Exploring mutations in a minibinder against a glutaredoxin domain-containing protein

The target, a glutaredoxin domain-containing protein from Saprolegniaceae, has this sequence: MKKCIVLVSNQSFSAENKSNTSSLNALLDAKKIKRVEVDGSAEDMVDRRNTLFGISGVRGSYPQVFLVDEGETTPRFIGLFDAIQHMNEMNDLPTDIIEQNNILTFDAVFAGTSPRLDPP

The starting design, a 70-residue minibinder, has this sequence: MSEEIEFDERKIELVEKLIEYFKNKLKNSNGSGDKDDYKKYIRILERLLKRLKRQLRKEEEEEEEEEEEQ

Predicted complex (target, then binder):
Amino acid sequence: MKKCIVLVSNQSFSAENKSNTSSLNALLDAKKIKRVEVDGSAEDMVDRRNTLFGISGVRGSYPQVFLVDEGETTPRFIGLFDAIQHMNEMNDLPTDIIEQNNILTFDAVFAGTSPRLDPP
Amino acid sequence: MSEEIEFDERKIELVEKLIEYFKNKLKNSNGSGDKDDYKKYIRILERLLKRLKRQLRKEEEEEEEEEEEQ
């Protein structure tokens, strides 16, 4: 099962970062994506935050989305909110165009990240 | 030189061709439902193109800075 990690900053003064984080959470909730949030402003997360910044190459922009593939320990950077939103829009292209052109879509990238417990 | 720049330039060319393909479909469409779909696809692809061009510009600026330092 893939693991989704979202790097956020709960103490950010950036209205853009707060708005994008809220929009990302709404999108991931609608897609039923289970994820772990890492608060980059928390004192106990500084080493983890700095590792994630090194992987993405992006500092100070939030949220940042990462996936840990099954059997792996090192996250790979997927993108900021605009990249995630755009991947979701790509799902709407015709399937044959997506396949013929190897277009990256949200459903393909996040496949296997959201086990849902169905109630009996 | 950068292989990243050449790769991103090829992505941009592909996306531009897809936009032209759907624009031609839109121009030749007789059904109103089909026209709405083609407009949607064009809008999606134009957003991707804008992002790819921004990324390419950033890569080109980084390579120029490295060359000046040498």

The site of interest comprises target residues D82, A83, H86, E89, M90, D92, I97 and N101 in helices, and L93, P94 and I103 in loops. Every structure and outcome described here is a computational prediction, not a measurement. Each variant is built on and compared with the template, the best design so far, and all mutations are in the binder.

1. R51Y replaces an arginine in helix 2 of the starting design, which has no reliably predicted position on the target. The variant outperforms it by a wide margin in silico and becomes the template. Y51 rests against target D82, A83 and H86. A broad, rigid ring probably anchors the helix on this patch better than a flexible, charged chain does.

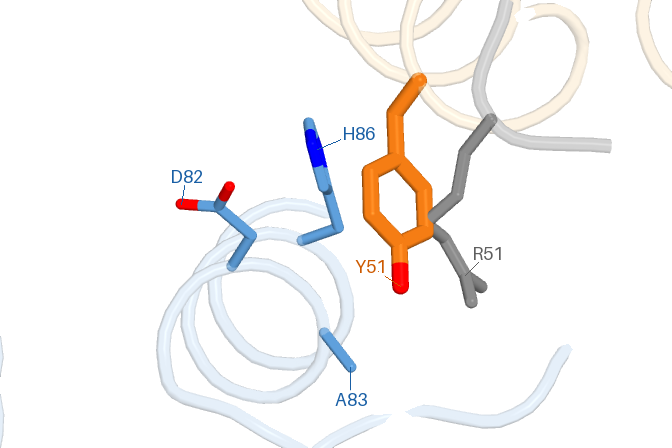
R51Y beside target D82, A83 and H86, with the old side chain in gray, the new one in orange and target residues in blue. Each close-up shows one of several predicted models, with close polar atoms joined by dashes; the text follows the consensus of the predictions, so the two can differ.

2. E4A/L48G/K53Q/E68A alters one interface residue, L48, which lies against target H86 and M90. The score is essentially unchanged, and the template stays. G48 only grazes H86, while binder I44 picks up target D92 and L93. The new packing may offset the loss of the leucine.

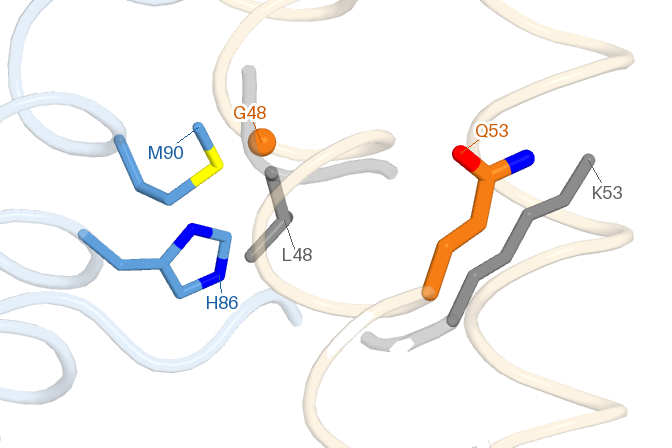
L48G and K53Q, with target H86 and M90.

3. E6I/R10A/I12V/E13A changes four helix 1 residues, none in steady contact with the target. This variant is predicted to bind more weakly and is set aside. The replacements make no lasting contact either, so the interface offers no explanation.

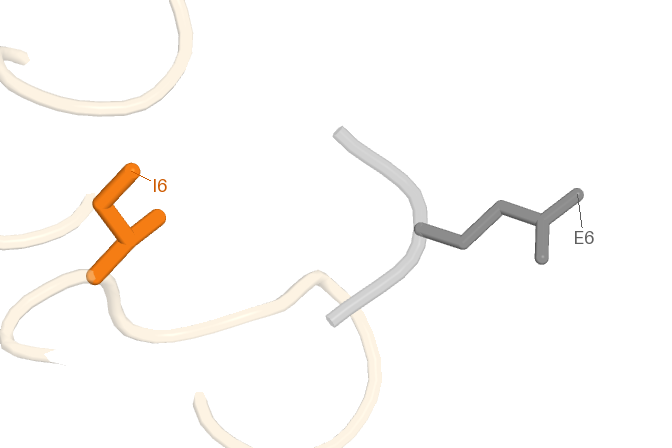
E6I, with the old binder overlaid on the new pose and no target residue near enough to draw.

4. E4A/L48A/Q55R/E69L revisits L48, the neighbor of target H86 and M90, along with three residues that lack stable contacts. The variant is superior by the score, and all four mutations enter the template. A48 still touches M90, and binder I44 gains target D92 and L93. Alanine may let the helix settle closer while keeping some packing and favoring helical structure more than glycine. No mutation is isolated, however, and variant 2 gains the same I44 contacts without improving.

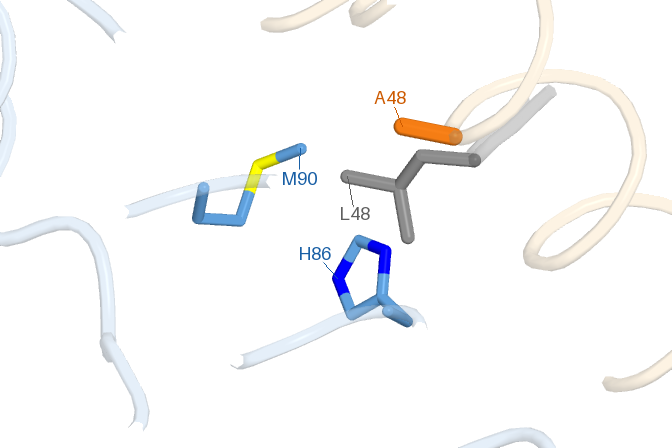
L48A, with target H86 and M90.

5. L14I/K40R/R47Y/Y51M alters four contacts: L14 meets target N101, K40 brushes D92, R47 forms a salt bridge with E89, and Y51 covers D82, A83 and H86. The variant underperforms severely in silico. It has no dependable binding pose, plausibly because the salt bridge and the ring at 51 are removed together.

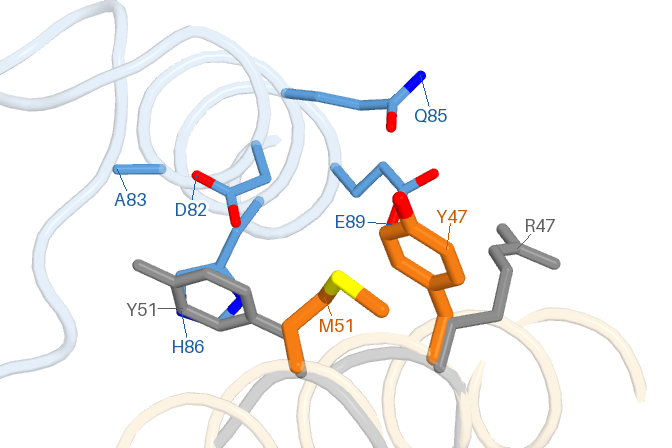
R47Y and Y51M overlaid on the earlier design's pose, with target D82, A83, Q85, H86 and E89.

6. L14Y enlarges the helix 1 residue that sits against target N101. The result is inferior by the score. Y14 still packs against N101, so no lost contact accounts for the drop, though the bulkier ring may fit less comfortably.

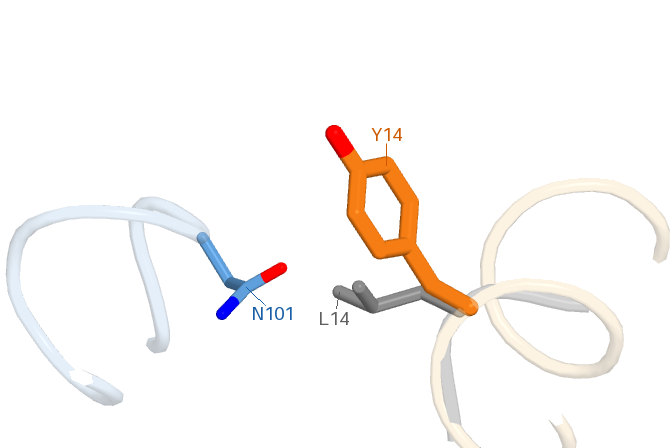
L14Y, with target N101.

7. L14F/Y41W/R47Q/A48L changes the residues facing target N101 (L14), L93 and P94 (Y41), E89 (R47) and M90 (A48). Predicted binding is much weaker. The variant cannot be placed on the target with confidence. It gives up a charge pair and adds bulk at three positions, and either could contribute.

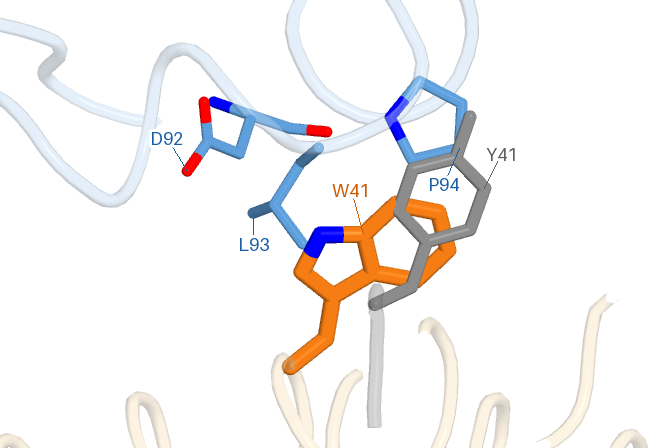
Y41W, with target D92, L93 and P94.

8. L14N/Y41V/R47H/Y51Q replaces the leucine at target N101, the arginine paired with E89, and both interface tyrosines, Y41 on L93 and P94 and Y51 on D82, A83 and H86. In silico, it falls far below the template. No convincing pose remains. The likely cause is the combined loss of two large rings and a salt bridge, though their shares cannot be separated here.

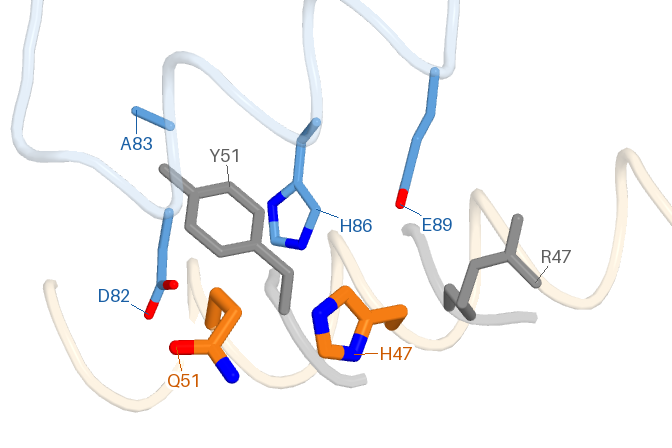
Y51Q and R47H, with target D82, A83, H86 and E89.

9. Y51K puts a lysine in place of the ring lying on target D82, A83 and H86. This variant is predicted to bind far more weakly. K51 forms a salt bridge with target E89 instead, while binder I44 loses E89 and L93, and A48 loses M90. The new charge pair evidently cannot compensate for packing lost along the helix.

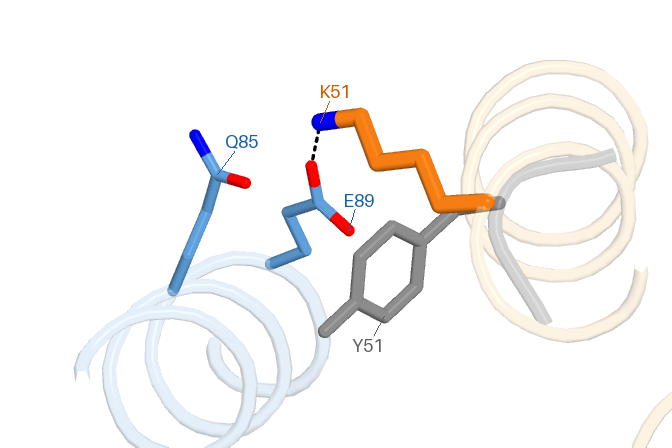
Y51K, with the old binder overlaid on the new pose and target Q85 and E89 drawn.

10. E65L swaps a glutamate late in helix 2 that has no consistent target contact. The variant scores about level with the template and is not adopted. L65 also stays clear of the target, so its hydrophobic side chain has nothing to add to the interface.

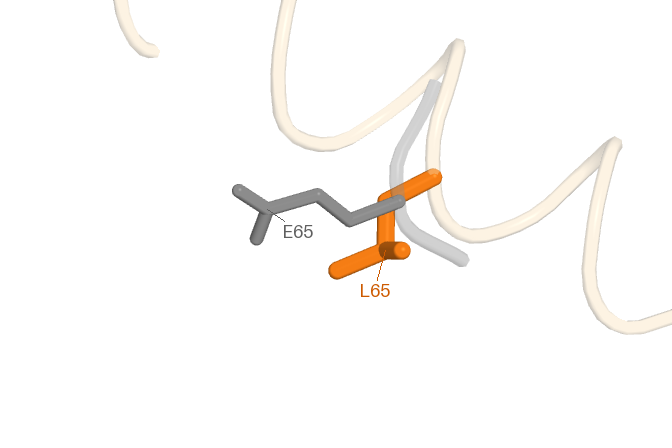
E65L, with no target residue close enough to show.

11. E6I/R10K/G31S/Y51H combines three mutations at noncontacting positions with replacement of the tyrosine on target D82, A83 and H86. It underperforms in silico. H51 packs against target Q85 and hydrogen-bonds to E89, and the interface shifts: binder L52 meets H86, R55 meets D82, and K58 pairs with target E16. Meanwhile, I44 loses E89 and L93, and A48 loses M90. The smaller, more polar ring may fail to hold the original arrangement, but the other mutations could matter too, since E6I also appears in variant 3.

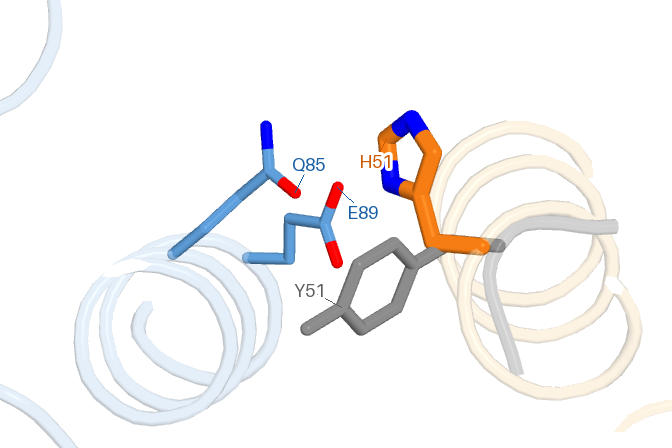
Y51H, with the old binder superimposed on the new pose and target Q85 and E89 shown.

12. F22M replaces a helix 1 phenylalanine that contacts target P94 and I97. Predicted binding hardly changes, and F22 is retained. M22 keeps P94 but loses I97, suggesting that a flexible hydrophobic side chain is adequate here.

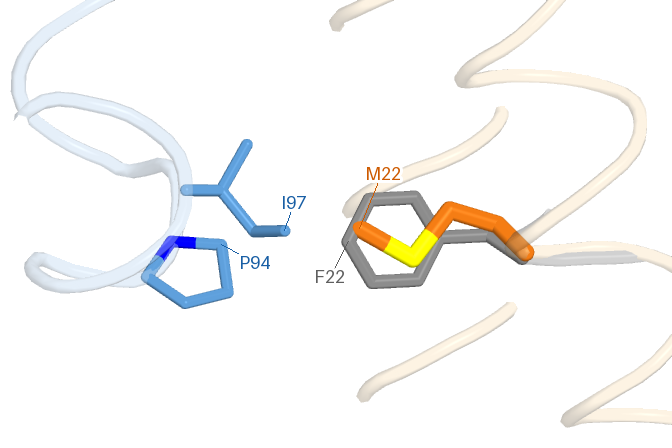
F22M, with target P94 and I97.

13. L14S shrinks the leucine beside target N101 to a small polar residue. The variant performs on a par with the template, which stays. S14 makes only glancing contact with N101, but binder L18 now packs against it and may be compensating. Alongside L14Y, this suggests that position 14 tolerates less bulk more readily than more.

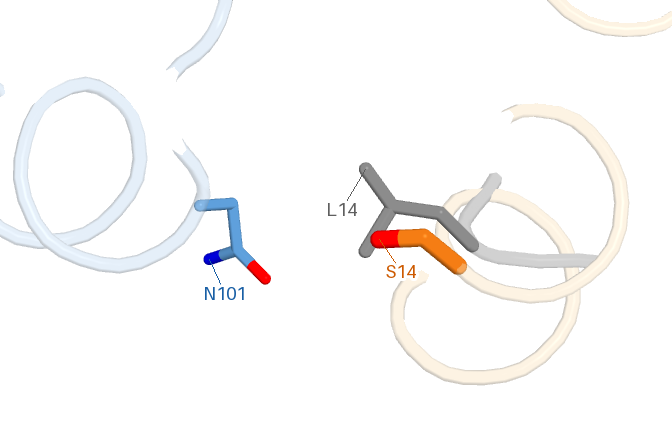
L14S, with target N101.

14. L18I/L45E/R47Q/A48Y alters the contacts with target I97 (L18), L93 (L45), E89 (R47) and M90 (A48). By the score, the variant is greatly inferior. Its position on the target becomes uncertain. Possible causes include a charge facing hydrophobic L93, the missing salt bridge, and a large ring where alanine suffices.

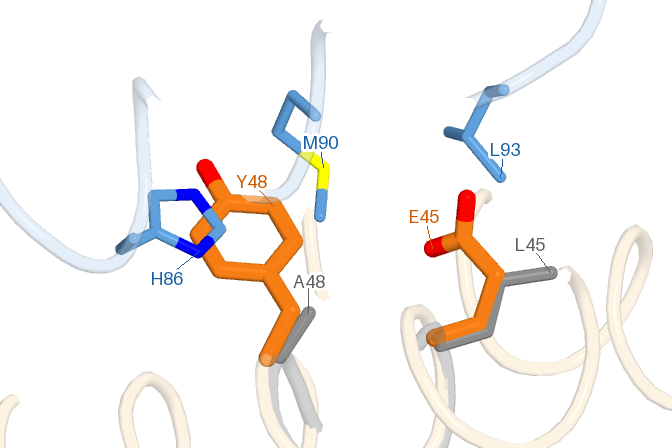
A48Y and L45E overlaid on the earlier design's pose, with target H86, M90 and L93.

15. Y41W, this time alone, enlarges the ring resting on target L93 and P94. The outcome in silico is about even, so Y41 stays. W41 preserves both contacts and adds a hydrogen bond to the backbone of target D92, with no clear benefit. Tryptophan by itself therefore does not explain the result of variant 7.

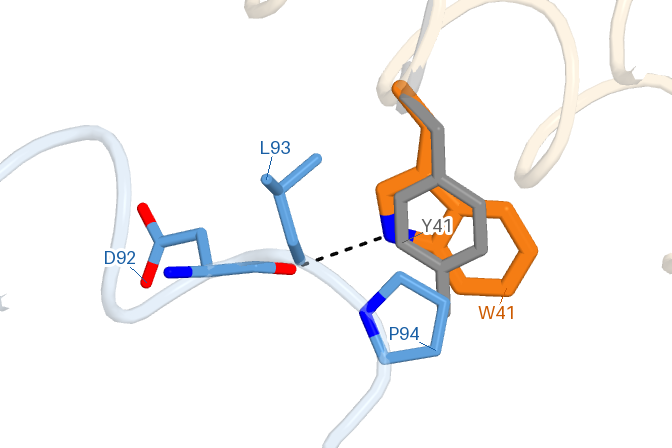
Y41W beside target D92, L93 and P94.

16. Y41E introduces an acid at the same position over target L93 and P94. The prediction is for much weaker binding. No reliable pose is found. Glutamate probably covers these nonpolar residues poorly compared with either ring, and nearby target D92 may repel it.

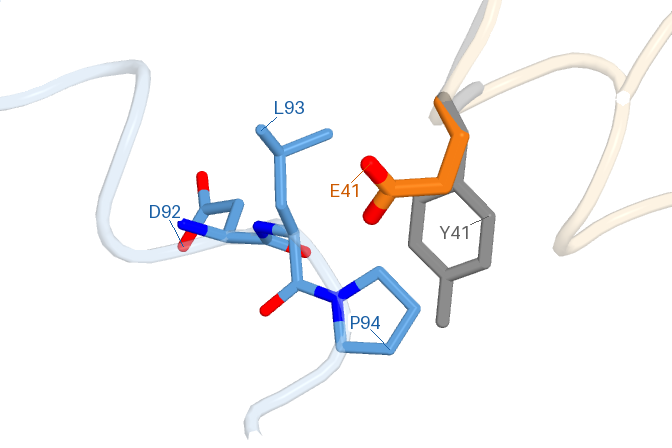
Y41E overlaid on the earlier design's pose, with target D92, L93 and P94.

17. Y51Q, now on its own, substitutes a neutral polar chain for the tyrosine on target D82, A83 and H86. The variant heavily underperforms the template in silico. Q51 merely skims target Q85, while binder I44 loses L93 and A48 loses M90. As with lysine, removing the ring appears to loosen packing well beyond position 51.

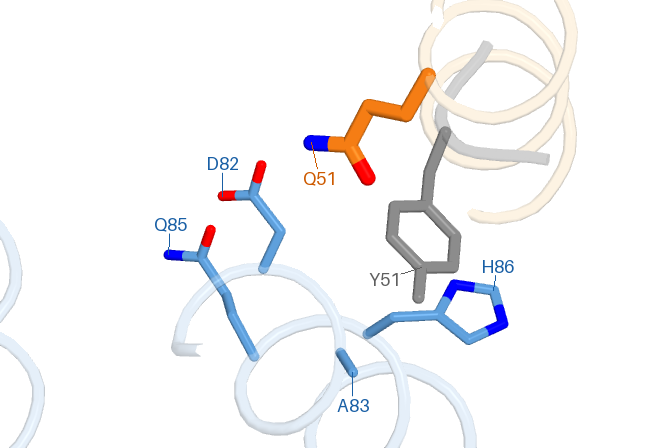
Y51Q, with target D82, A83, Q85 and H86.

18. E60R reverses a charge in helix 2 at a position without steady target contact. The score is much the same, and the template is kept. R60 finds no lasting partner on the target, which probably explains why its charge matters little.

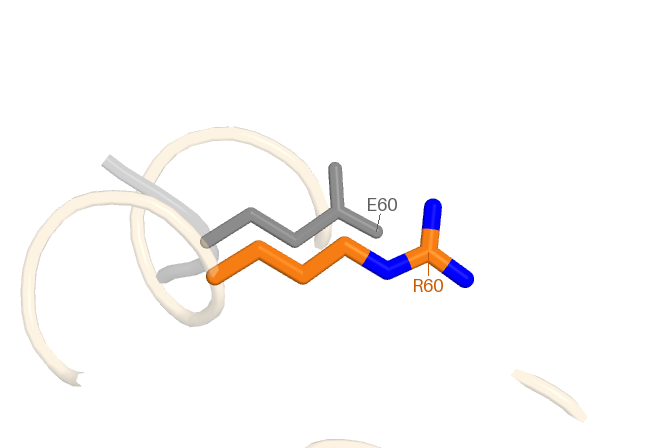
E60R, with no target residue within drawing range.

19. Y51F removes just the hydroxyl from the ring against target D82, A83 and H86. Predicted binding is comparable, and Y51 remains. F51 keeps all three contacts, implying that the six-membered aromatic ring supplies the benefit and the hydroxyl is dispensable.

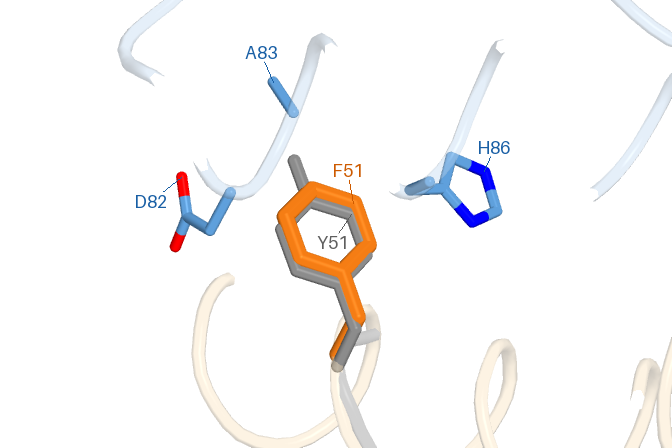
Y51F, with target D82, A83 and H86.

The best design is variant 4, which carries E4A/L48A/R51Y/Q55R/E69L relative to the start. It far outperforms the starting design in silico and has a confidently predicted interface.

Its sequence is: MSEAIEFDERKIELVEKLIEYFKNKLKNSNGSGDKDDYKKYIRILERALKYLKRRLRKEEEEEEEEEELQ

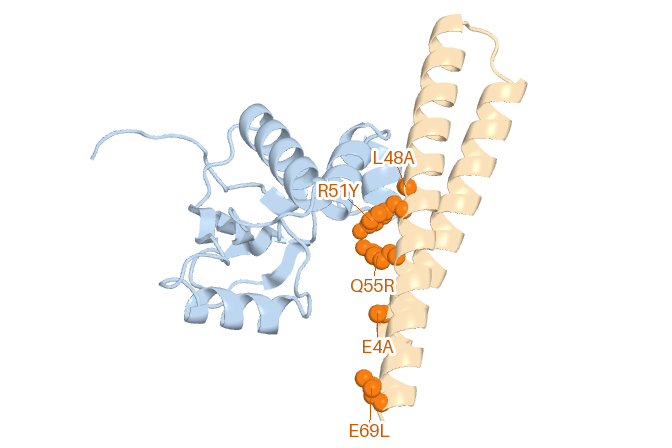
The final complex, with the target in pale blue, the binder in pale orange and side chains that differ from the start as orange spheres.

For this target, the predictions favor a binder with two aromatic anchors on helix 2. Position 51 needs tyrosine or phenylalanine against target D82, A83 and H86, and position 41 suits tyrosine or tryptophan over L93 and P94. Between them, binder I44 packs on target E89, D92 and L93, L45 on L93, and a small A48 on M90. Binder R47 and R54 form salt bridges with target E89 and D82, respectively. Both seem worth keeping, although R54 is never mutated and R47 only in combinations, all of which fare much worse.

Helix 1 adds packing through L14 on target N101, L18 on I97, and F22 on P94 and I97, with serine tolerated at 14 and methionine at 22. The predictions argue against charged or flexible polar side chains at 51, an acid at 41, and tyrosine at 14. Less certainly, they also disfavor a charge at 45 and a large ring at 48.